The target is flagellar protein FliS from Sporosarcina.

Target sequence: MDVKKAAERYQQTNYATLSTIEYVLLLLNECLRYVDIAETAIRTEHKEELYEYISKTQHLLFELMAATNTQLEEGKRLSSFYAYLNQCLVGVRLNKEPEILEMVTQHFVDLIESWEVAKQKGRIEKYTTPWI

Starting nanobody, numbered sequentially along its chain: QVQLVETGGGLVQAGGSLRLSCATSGFTGFPIREGWYRQAPGKERELVASIILFFVTDYADSVKGRFTISRDNAKNTISLEMNSLKPDDTAVYYCNIRLFGSGGEQNWGQGTQVTVSS

Predicted starting complex, target first:
């Protein structure tokens, strides 16, 4: 399900039917998809596509930061990590270094894996903790 | 170079408490997973407690309700508060971290001995 359609359905269902963790995972999976397209664009020297998908990824990072509760110390750390990834993407835009983009890809993989663990723990322990 | 230094081990009577500390240094970046493991004589190293993605805690069933893991971000230390200790908790306790982007590389401390007498 693409991010725009997920967001529209989330609004239609009054936030009660899509957990924050599931929303974060949808955004992160879109980030991974966009970065994969950007990696192909850098290899094939398709500059317009590279810039487009870096920009799309940065937009999603801003959405992830907006969804993060920075009143919590853990949220501050997470928001700082998203900001760090954005800085990496600024660097890719300026210098077109594929190794930096590969590093960003691995970071999105690590984030998704970690959020999947968080989702699983939330189901098992049945807490209603505001995760972000 | 990543460095992990455990402190706080020692001898304690059953029912007692200890607090382990792990000072972490020598890296720039964010730990994806950090925690405590233990190894008793003749047994394999087992997870005791971990923090995942800064906020998700995981505990071995044998220590739930008795042990608490925490992190002090200002000091870059990971602590394990151990209460209601049992002789079965006797082991060498190891601090461990895994950093984002490290390809799963685990970094271990040298360990600290915890001995719980009956």
């Amino acid at each position: 399900m693409d991010v725009k359609k997920a967001a529209e359905r989330y609004q239609q269902t009054n936030y009660a039917t899509l957990s924050t963790i599931e929303y974060v995972l949808l955004l992160l999976n879109e980030c991974l998809r966009y970065v994969d397209i950007a990696e192909t664009a850098i290899r094939t020297e398709h500059k317009e596509e590279l810039y487009e998908y870096i920009s799309k990824t940065q937009h999603l990072l801003f959405e992830l930061m907006a969804a993060t509760n920075t009143q919590l110390e853990e949220g501050k750390r997470l928001s700082s990590f998203y900001a760090y990834l954005n800085q990496c993407l600024v660097g890719v835009r300026l210098n077109k270094e594929p190794e930096i983009l590969e590093m960003v890809t691995q970071h999105f993989v690590d984030l998704i894996e970690s959020w999947e663990v968080a989702k699983q723990k939330g189901r098992i322990e049945k807490y209603t903790t505001p995760w972000i | 170079q990543v460095q992990l230094v455990e402190t706080g081990g020692g001898l304690v009577q059953a029912g007692g408490s200890l607090r382990l500390s792990c000072a972490t240094s020598g890296f720039t970046g964010f730990p994806i997973r950090e925690g405590w493991y233990r190894q008793a004589p003749g047994k394999e190293r087992e997870l005791v407690a971990s923090i995942i993605l800064f906020f998700v805690t995981d505990y071995a069933d044998s220590v739930k309700g008795r042990f608490t893991i925490s992190r002090d971000n200002a000091k870059n230390t990971i602590s394990l508060e151990m209460n209601s200790l049992k002789p079965d908790d006797t082991a060498v306790y190891y601090c461990n971290i895994r950093l984002f982007g490290s390809g799963g590389e685990q970094n271990w401390g040298q360990g600290t001995q915890v001995t719980v007498s009956s």

Every structure described here, and every gain, loss or lack of change, is computed rather than measured.

## I52F

What happens when I52F puts an aromatic ring into the binder's CDR2 loop? The mutant is predicted to bind far worse than the starting design. The original isoleucine only grazes target S114 and V117, and with phenylalanine the model cannot place the binder confidently. Light contact need not mean spare room, and the rigid ring may be too bulky for this spot. The starting sequence remains the working design.

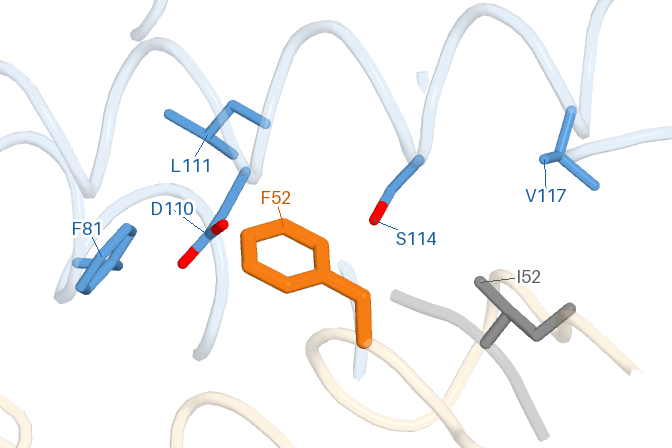
Binder replacement I52F, with the old side chain in gray, the new one in orange, and target residues including S114 and V117 in blue. Throughout, dashed lines are the polar contacts of just the one model drawn; the text goes by what most predictions agree on, which may be fewer bonds.

## F54L

Can leucine stand in for a CDR2 phenylalanine, as in F54L? The result is a large predicted loss. Binder F54 rests against target E74, R77 and L78, whereas the mutant has no reliable bound arrangement. Leucine is still hydrophobic, but it lacks the broad, flat face that probably suits target L78 and the carbon stretches of the two charged side chains. The working design keeps F54.

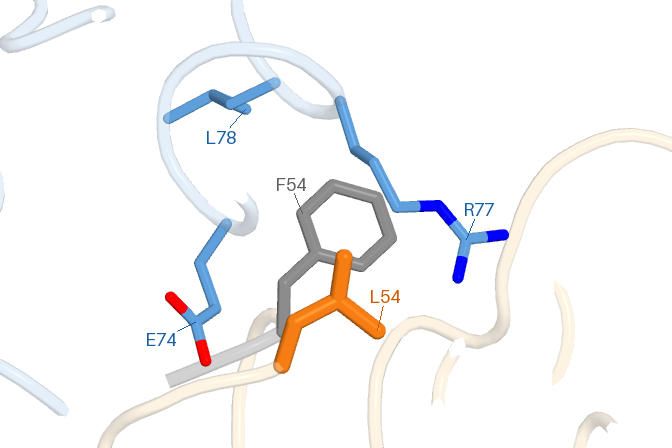
Binder replacement F54L beside target E74, R77 and L78.

## P31I

How does the binder respond to P31I, which exchanges a CDR1 proline for isoleucine? It is predicted to bind better. The proline makes only glancing contact with target R77, and the isoleucine has no lasting contact with the target, so the contacts do not explain the gain. One possibility is that removing proline's backbone constraint lets the loop settle more comfortably. P31I joins the working design.

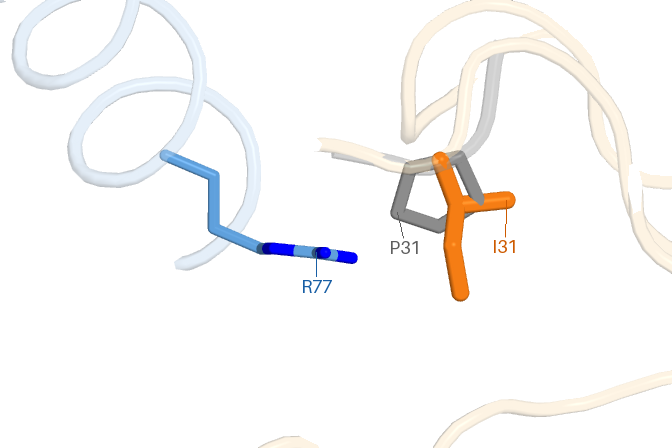
Binder replacement P31I with target R77.

## D58K

What does reversing a CDR2 charge with D58K do? By the model, it makes the nanobody much less likely to bind. Binder D58 forms a salt bridge with target K121, and no dependable complex emerges once it becomes lysine. The likely reason is that an attractive pair has turned into two neighboring positive charges. The aspartate stays.

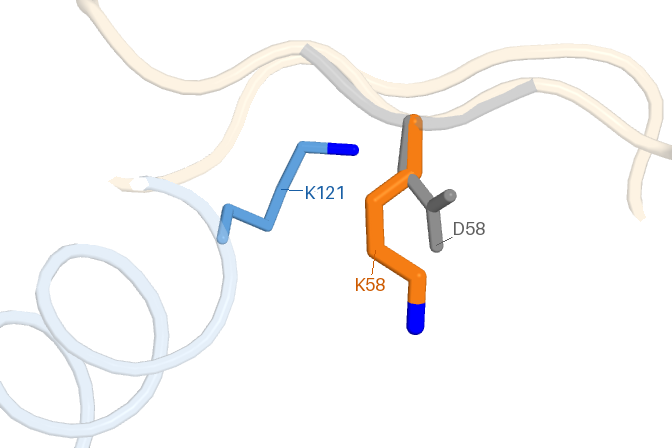
Binder replacement D58K, laid onto the earlier design's pose, near target K121.

## F100M

In CDR3, how does methionine compare with phenylalanine? F100M brings a large predicted loss. Binder F100 nestles among target F81, H107, D110 and L111, but the methionine mutant cannot be positioned with confidence. A slender, flexible chain probably covers this partly aromatic patch less well than a rigid ring does. The replacement is dropped.

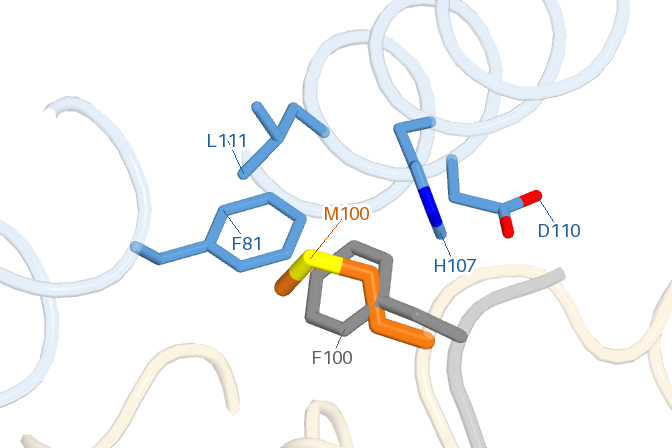
Binder replacement F100M among target F81, H107, D110 and L111.

## L53Y

What follows when L53Y enlarges a CDR2 side chain? The mutant is predicted to bind much worse. Binder L53 lies against target S114 and W115. The tyrosine instead meets target F81, D110, L111 and S114 and hydrogen-bonds to H107, and the whole binder shifts.

Binder V56 trades target A118 for S114 and V117, binder F100 trades target D110 for Y84, and binder I32 also loses target D110. The larger residue seems to win its contacts by disturbing the fit of its neighbors, so a new hydrogen bond alone is a poor guide. The working design retains L53.

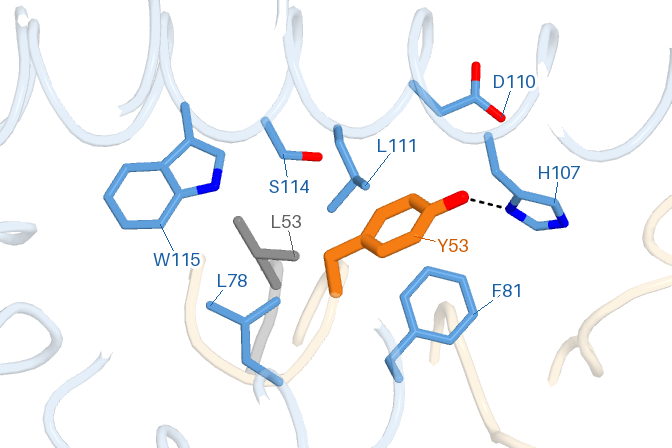
Binder replacement L53Y with target residues including F81, H107, D110, L111, S114 and W115.

## F55Y

Does adding one hydroxyl in CDR2, through F55Y, matter? It does, producing a large predicted loss. Binder F55 sits against target E74, W115, A118 and I132, while the tyrosine mutant has no trustworthy placement. These surroundings are mostly nonpolar, and the hydroxyl may crowd them or give up water without finding a good partner. The binder keeps F55.

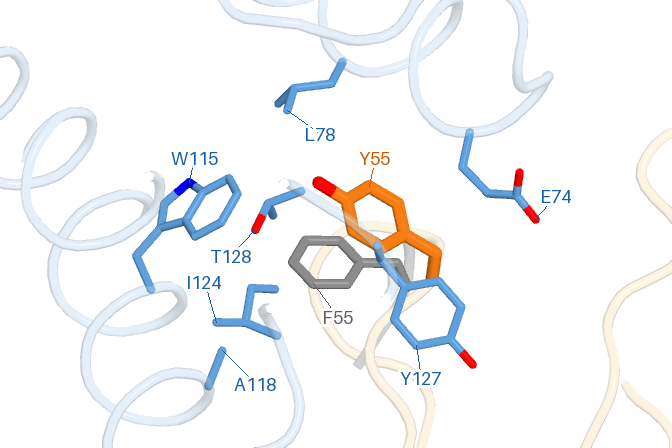
Binder replacement F55Y with target residues including E74, L78, W115 and A118.

## F54Y

How does the same addition fare one position earlier, as F54Y? By the model, this mutant is far less likely to bind. The phenylalanine contacts target E74, R77 and L78, and with tyrosine the binding geometry becomes uncertain. Charged neighbors might seem to welcome a hydroxyl, but this result and F54L together suggest a preference for a plain aromatic ring. The working design is unchanged.

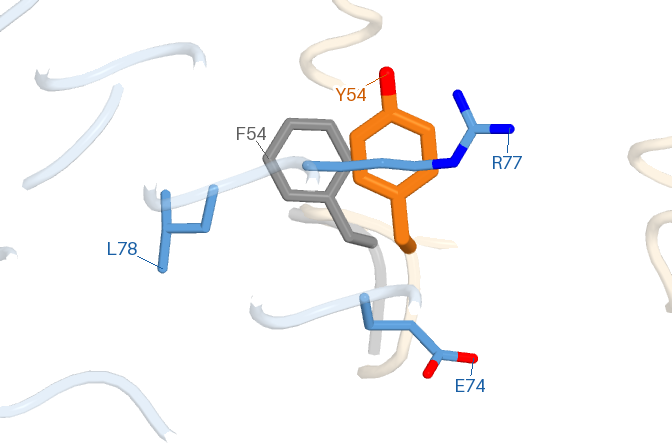
Binder replacement F54Y beside target E74, R77 and L78.

## G101M

What comes of giving a CDR3 glycine a long side chain with G101M? A large predicted loss follows. Binder G101 hydrogen-bonds through its backbone to target D110, and the model finds no convincing way to seat the mutant. Glycine allows close approach and backbone angles that other residues resist, and this bond may depend on either. Methionine is not carried forward.

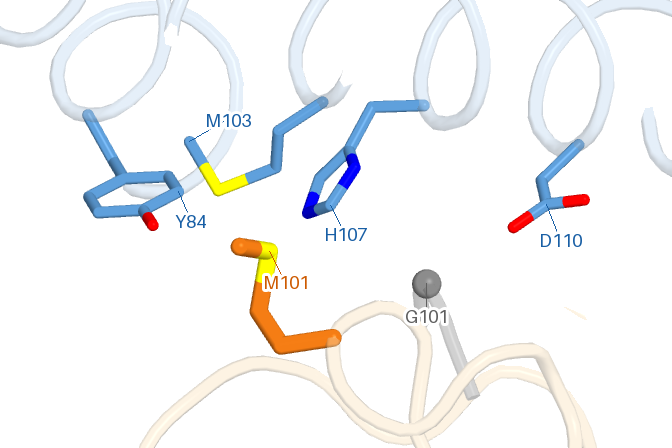
Binder replacement G101M, laid onto the earlier design's pose, with target Y84, M103, H107 and D110.

## F100I

Would a branched hydrophobic residue suit CDR3, as in F100I? The mutant is predicted to bind far worse. The ring's contacts with target F81, H107, D110 and L111 give way to an unresolved binding mode. Since neither methionine nor isoleucine substitutes well, the patch appears to need phenylalanine's shape and reach as well as its nonpolar character. Binder F100 stays.

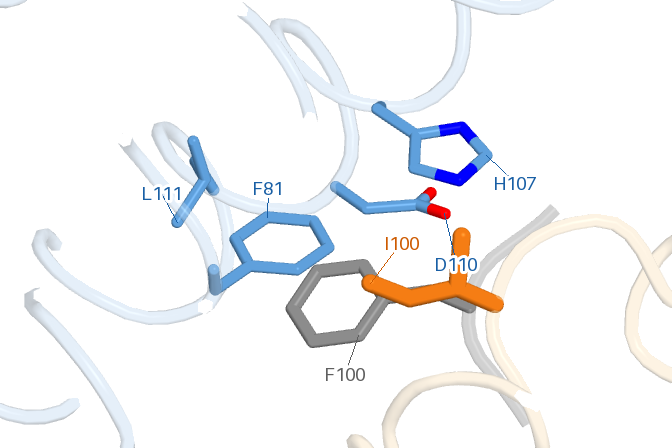
Binder replacement F100I, laid onto the earlier design's pose, among target F81, H107, D110 and L111.

## G101N

What about G101N, given that asparagine often takes glycine's place in turns? Here it gives a large predicted loss. The glycine's backbone bonds to target D110, but the asparagine mutant yields no reliable complex to inspect. A polar side chain now shares the fate of a nonpolar one, which points toward space or loop shape as the constraint. The working design keeps its glycine.

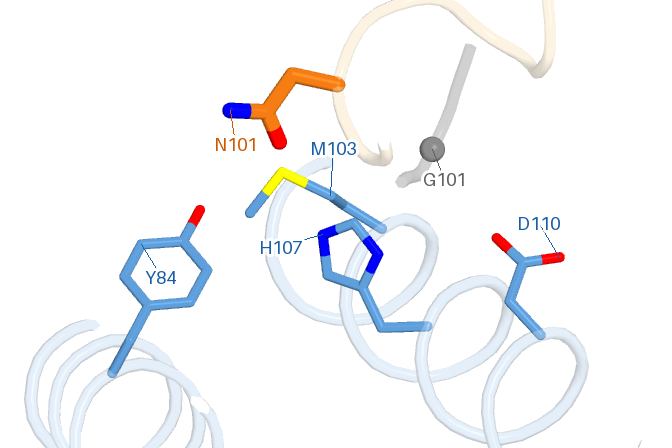
Binder replacement G101N with target Y84, M103, H107 and D110.

## F55I

How does CDR2 take to F55I, which trades a ring for a compact, branched side chain? The nanobody becomes much less likely to bind, by the model. Binder F55 spans target E74, W115, A118 and I132, and with isoleucine the binder's position is left in doubt. The shorter side chain probably cannot bridge those residues or match the aromatic contact with the target's tryptophan. F55I is set aside.

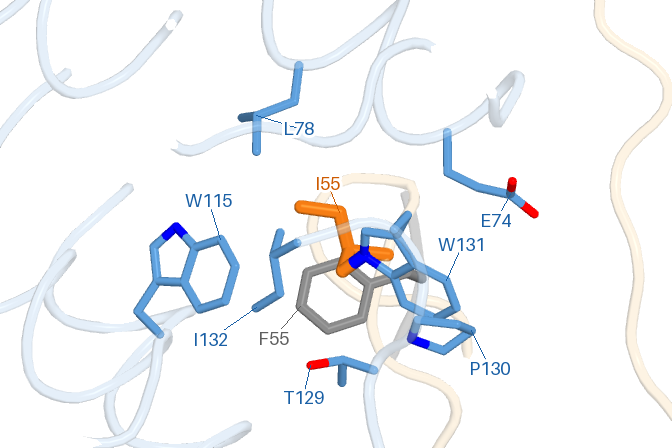
Binder replacement F55I with target residues including E74, L78, W115, W131 and I132.

## F30Y

What does a hydroxyl do on a CDR1 ring, in F30Y? It brings a predicted gain. Binder F30 lies against target S80, F81 and Y84, and the tyrosine keeps the contacts with the two aromatic residues while losing the one with the serine. No new bond appears in this mutant to account for the gain, though a ring with a polar tip may suit this part of the surface. The working design now carries P31I and F30Y.

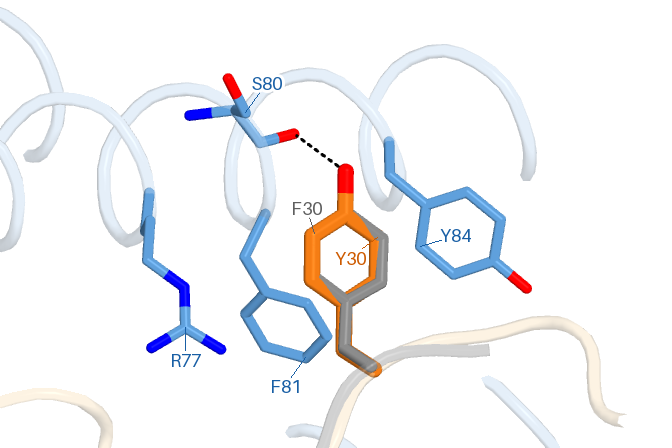
Binder replacement F30Y near target R77, S80, F81 and Y84.

## F55L

Leucine branches farther from the backbone than isoleucine, so how does F55L fare? It is predicted to bind far worse. In the working design, binder F55 reaches target E74, W115, A118, W131 and I132, of which leucine retains only E74 and W115. Together with the tyrosine and isoleucine mutants, this suggests that the site favors a full ring without a polar tip. Phenylalanine remains.

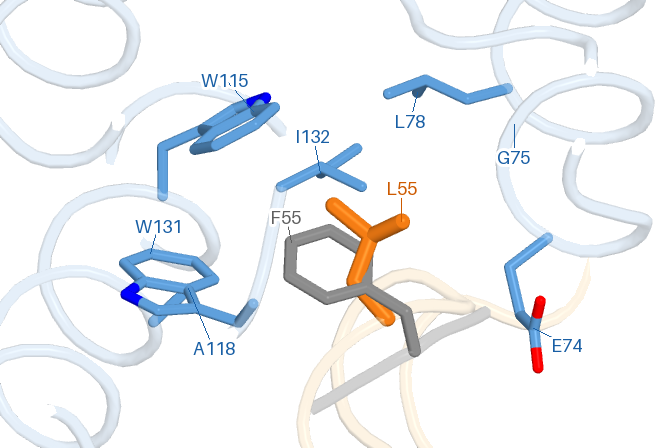
Binder replacement F55L with target residues including E74, W115, A118, W131 and I132.

## G101S

How does a side chain as small as serine behave in CDR3? G101S causes a large predicted loss. With glycine the binder's backbone hydrogen-bonds to target D110, and with serine the model settles on no credible arrangement. Methionine, asparagine and serine differ widely in size and polarity, so the trouble is probably having a side chain here at all. Binder G101 is retained.

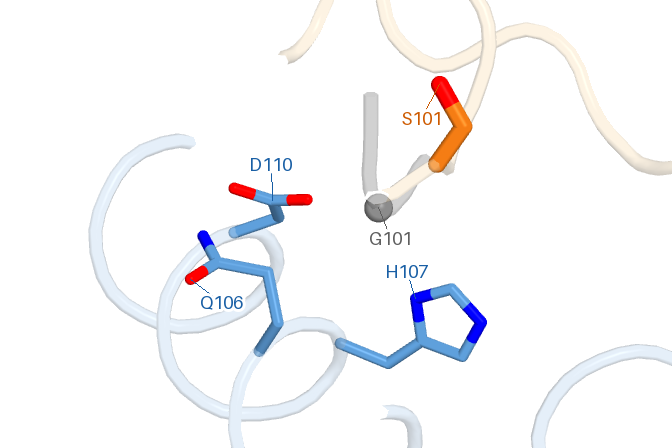
Binder replacement G101S with target Q106, H107 and D110.

## I32H

What is the effect of making a CDR1 residue polar with I32H? Predicted binding is essentially unchanged. Binder I32 leans on target D110. Histidine keeps that contact and adds hydrogen bonds to the backbone of target D110 and to target S114, while binder L53 picks up target L111. The new bonds may only repay the cost of pulling polar groups out of water. The working design continues with isoleucine.

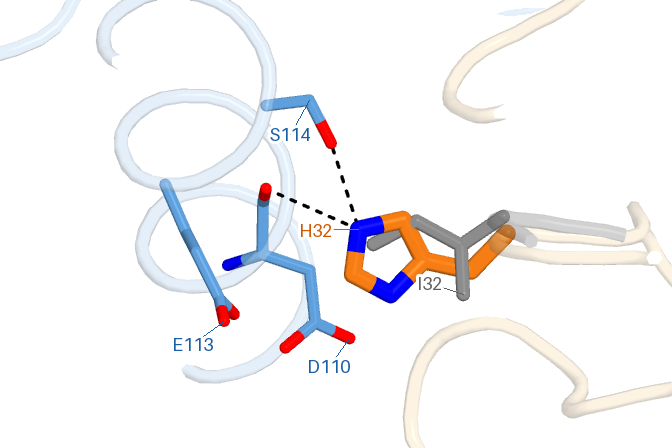
Binder replacement I32H beside target D110, E113 and S114.

## I32A

And if I32A trims the same side chain to a methyl group? By the model, the mutant is more likely to bind. Alanine gives up the contact with target D110 and only brushes S114. Elsewhere, however, binder I52 now presses against target V117, and binder F100 reaches target S114. Being smaller than isoleucine or histidine, alanine may let the neighboring loops sit closer to the target helix. I32A joins F30Y and P31I in the working design.

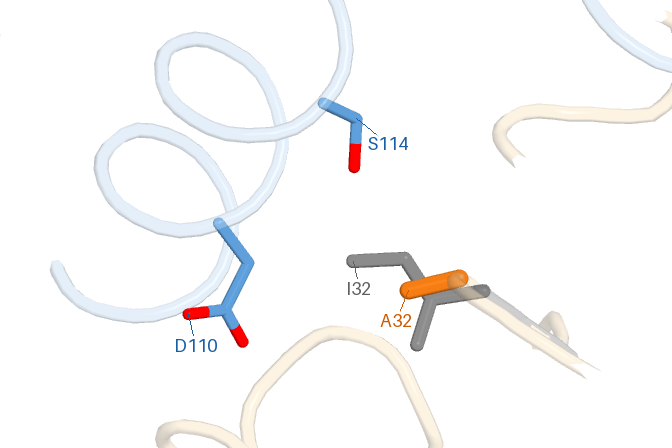
Binder replacement I32A with target D110 and S114.

## L53A

What does similar trimming do in CDR2, with L53A? The outcome is a large predicted loss. Leucine sits firmly against target S114 and W115, whereas alanine scarcely reaches them, and binder F100 loses its contact with target S114. With tyrosine apparently too large and alanine too small, leucine looks well sized for this space, and it stays.

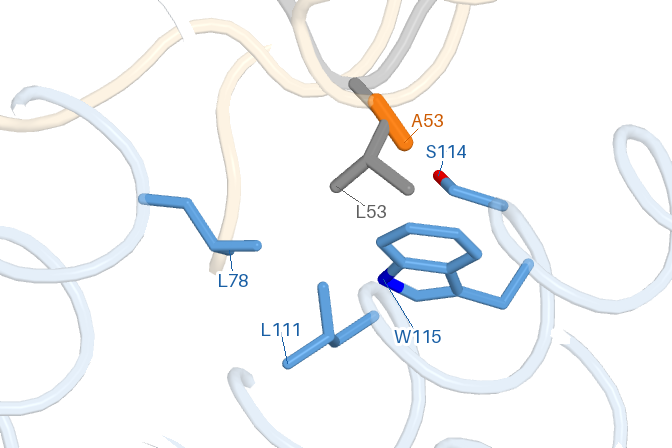
Binder replacement L53A with target L78, L111, S114 and W115.

## What the predictions favor

The best design overall combines F30Y, P31I and I32A, all in CDR1. It is predicted to bind far better than the start, and its interface is modelled with confidence.

Final sequence: QVQLVETGGGLVQAGGSLRLSCATSGFTGYIAREGWYRQAPGKERELVASIILFFVTDYADSVKGRFTISRDNAKNTISLEMNSLKPDDTAVYYCNIRLFGSGGEQNWGQGTQVTVSS

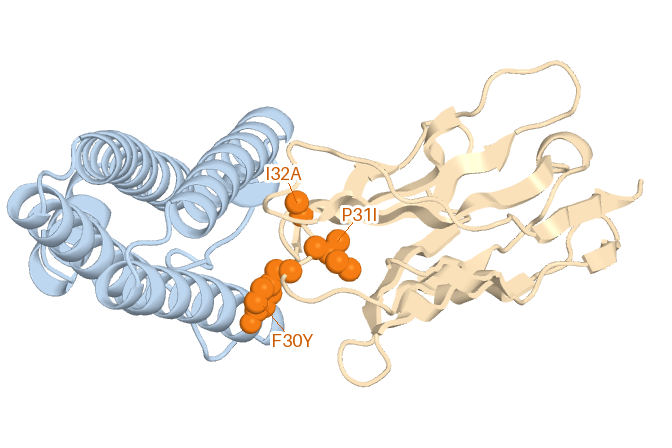
The whole final complex, with the target in pale blue, the binder in pale orange, and side chains that differ from the start as orange spheres.

On this mostly helical face of FliS, the predictions favor a closely fitted hydrophobic core. In the final design, binder F54 covers target R77, L78 and F81, binder F55 meets target E74, W115 and I132, and binder F100 lies against target F81, D110, L111 and S114. Each position prefers phenylalanine to every alternative tried. Beside them, medium-sized aliphatic residues are favored, with binder I52 against target V117 and binder L53 against target S114 and W115.

The favored polar contacts are a salt bridge from binder D58 to target K121 and hydrogen bonds from the backbone of binder G101, S102 and G103 to target D110. In CDR1, the predictions prefer isoleucine to proline at position 31, a small residue at 32 and tyrosine at 30. In the final complex that tyrosine rests on target R77, S80, F81 and Y84 and hydrogen-bonds to the backbone of S80.

By the model, the changes to avoid in the binder are removing or hydroxylating the rings at 54 and 55, removing the ring at 100, putting an aromatic residue at 52 or 53, shrinking 53, reversing the charge at 58, and adding a side chain at 101.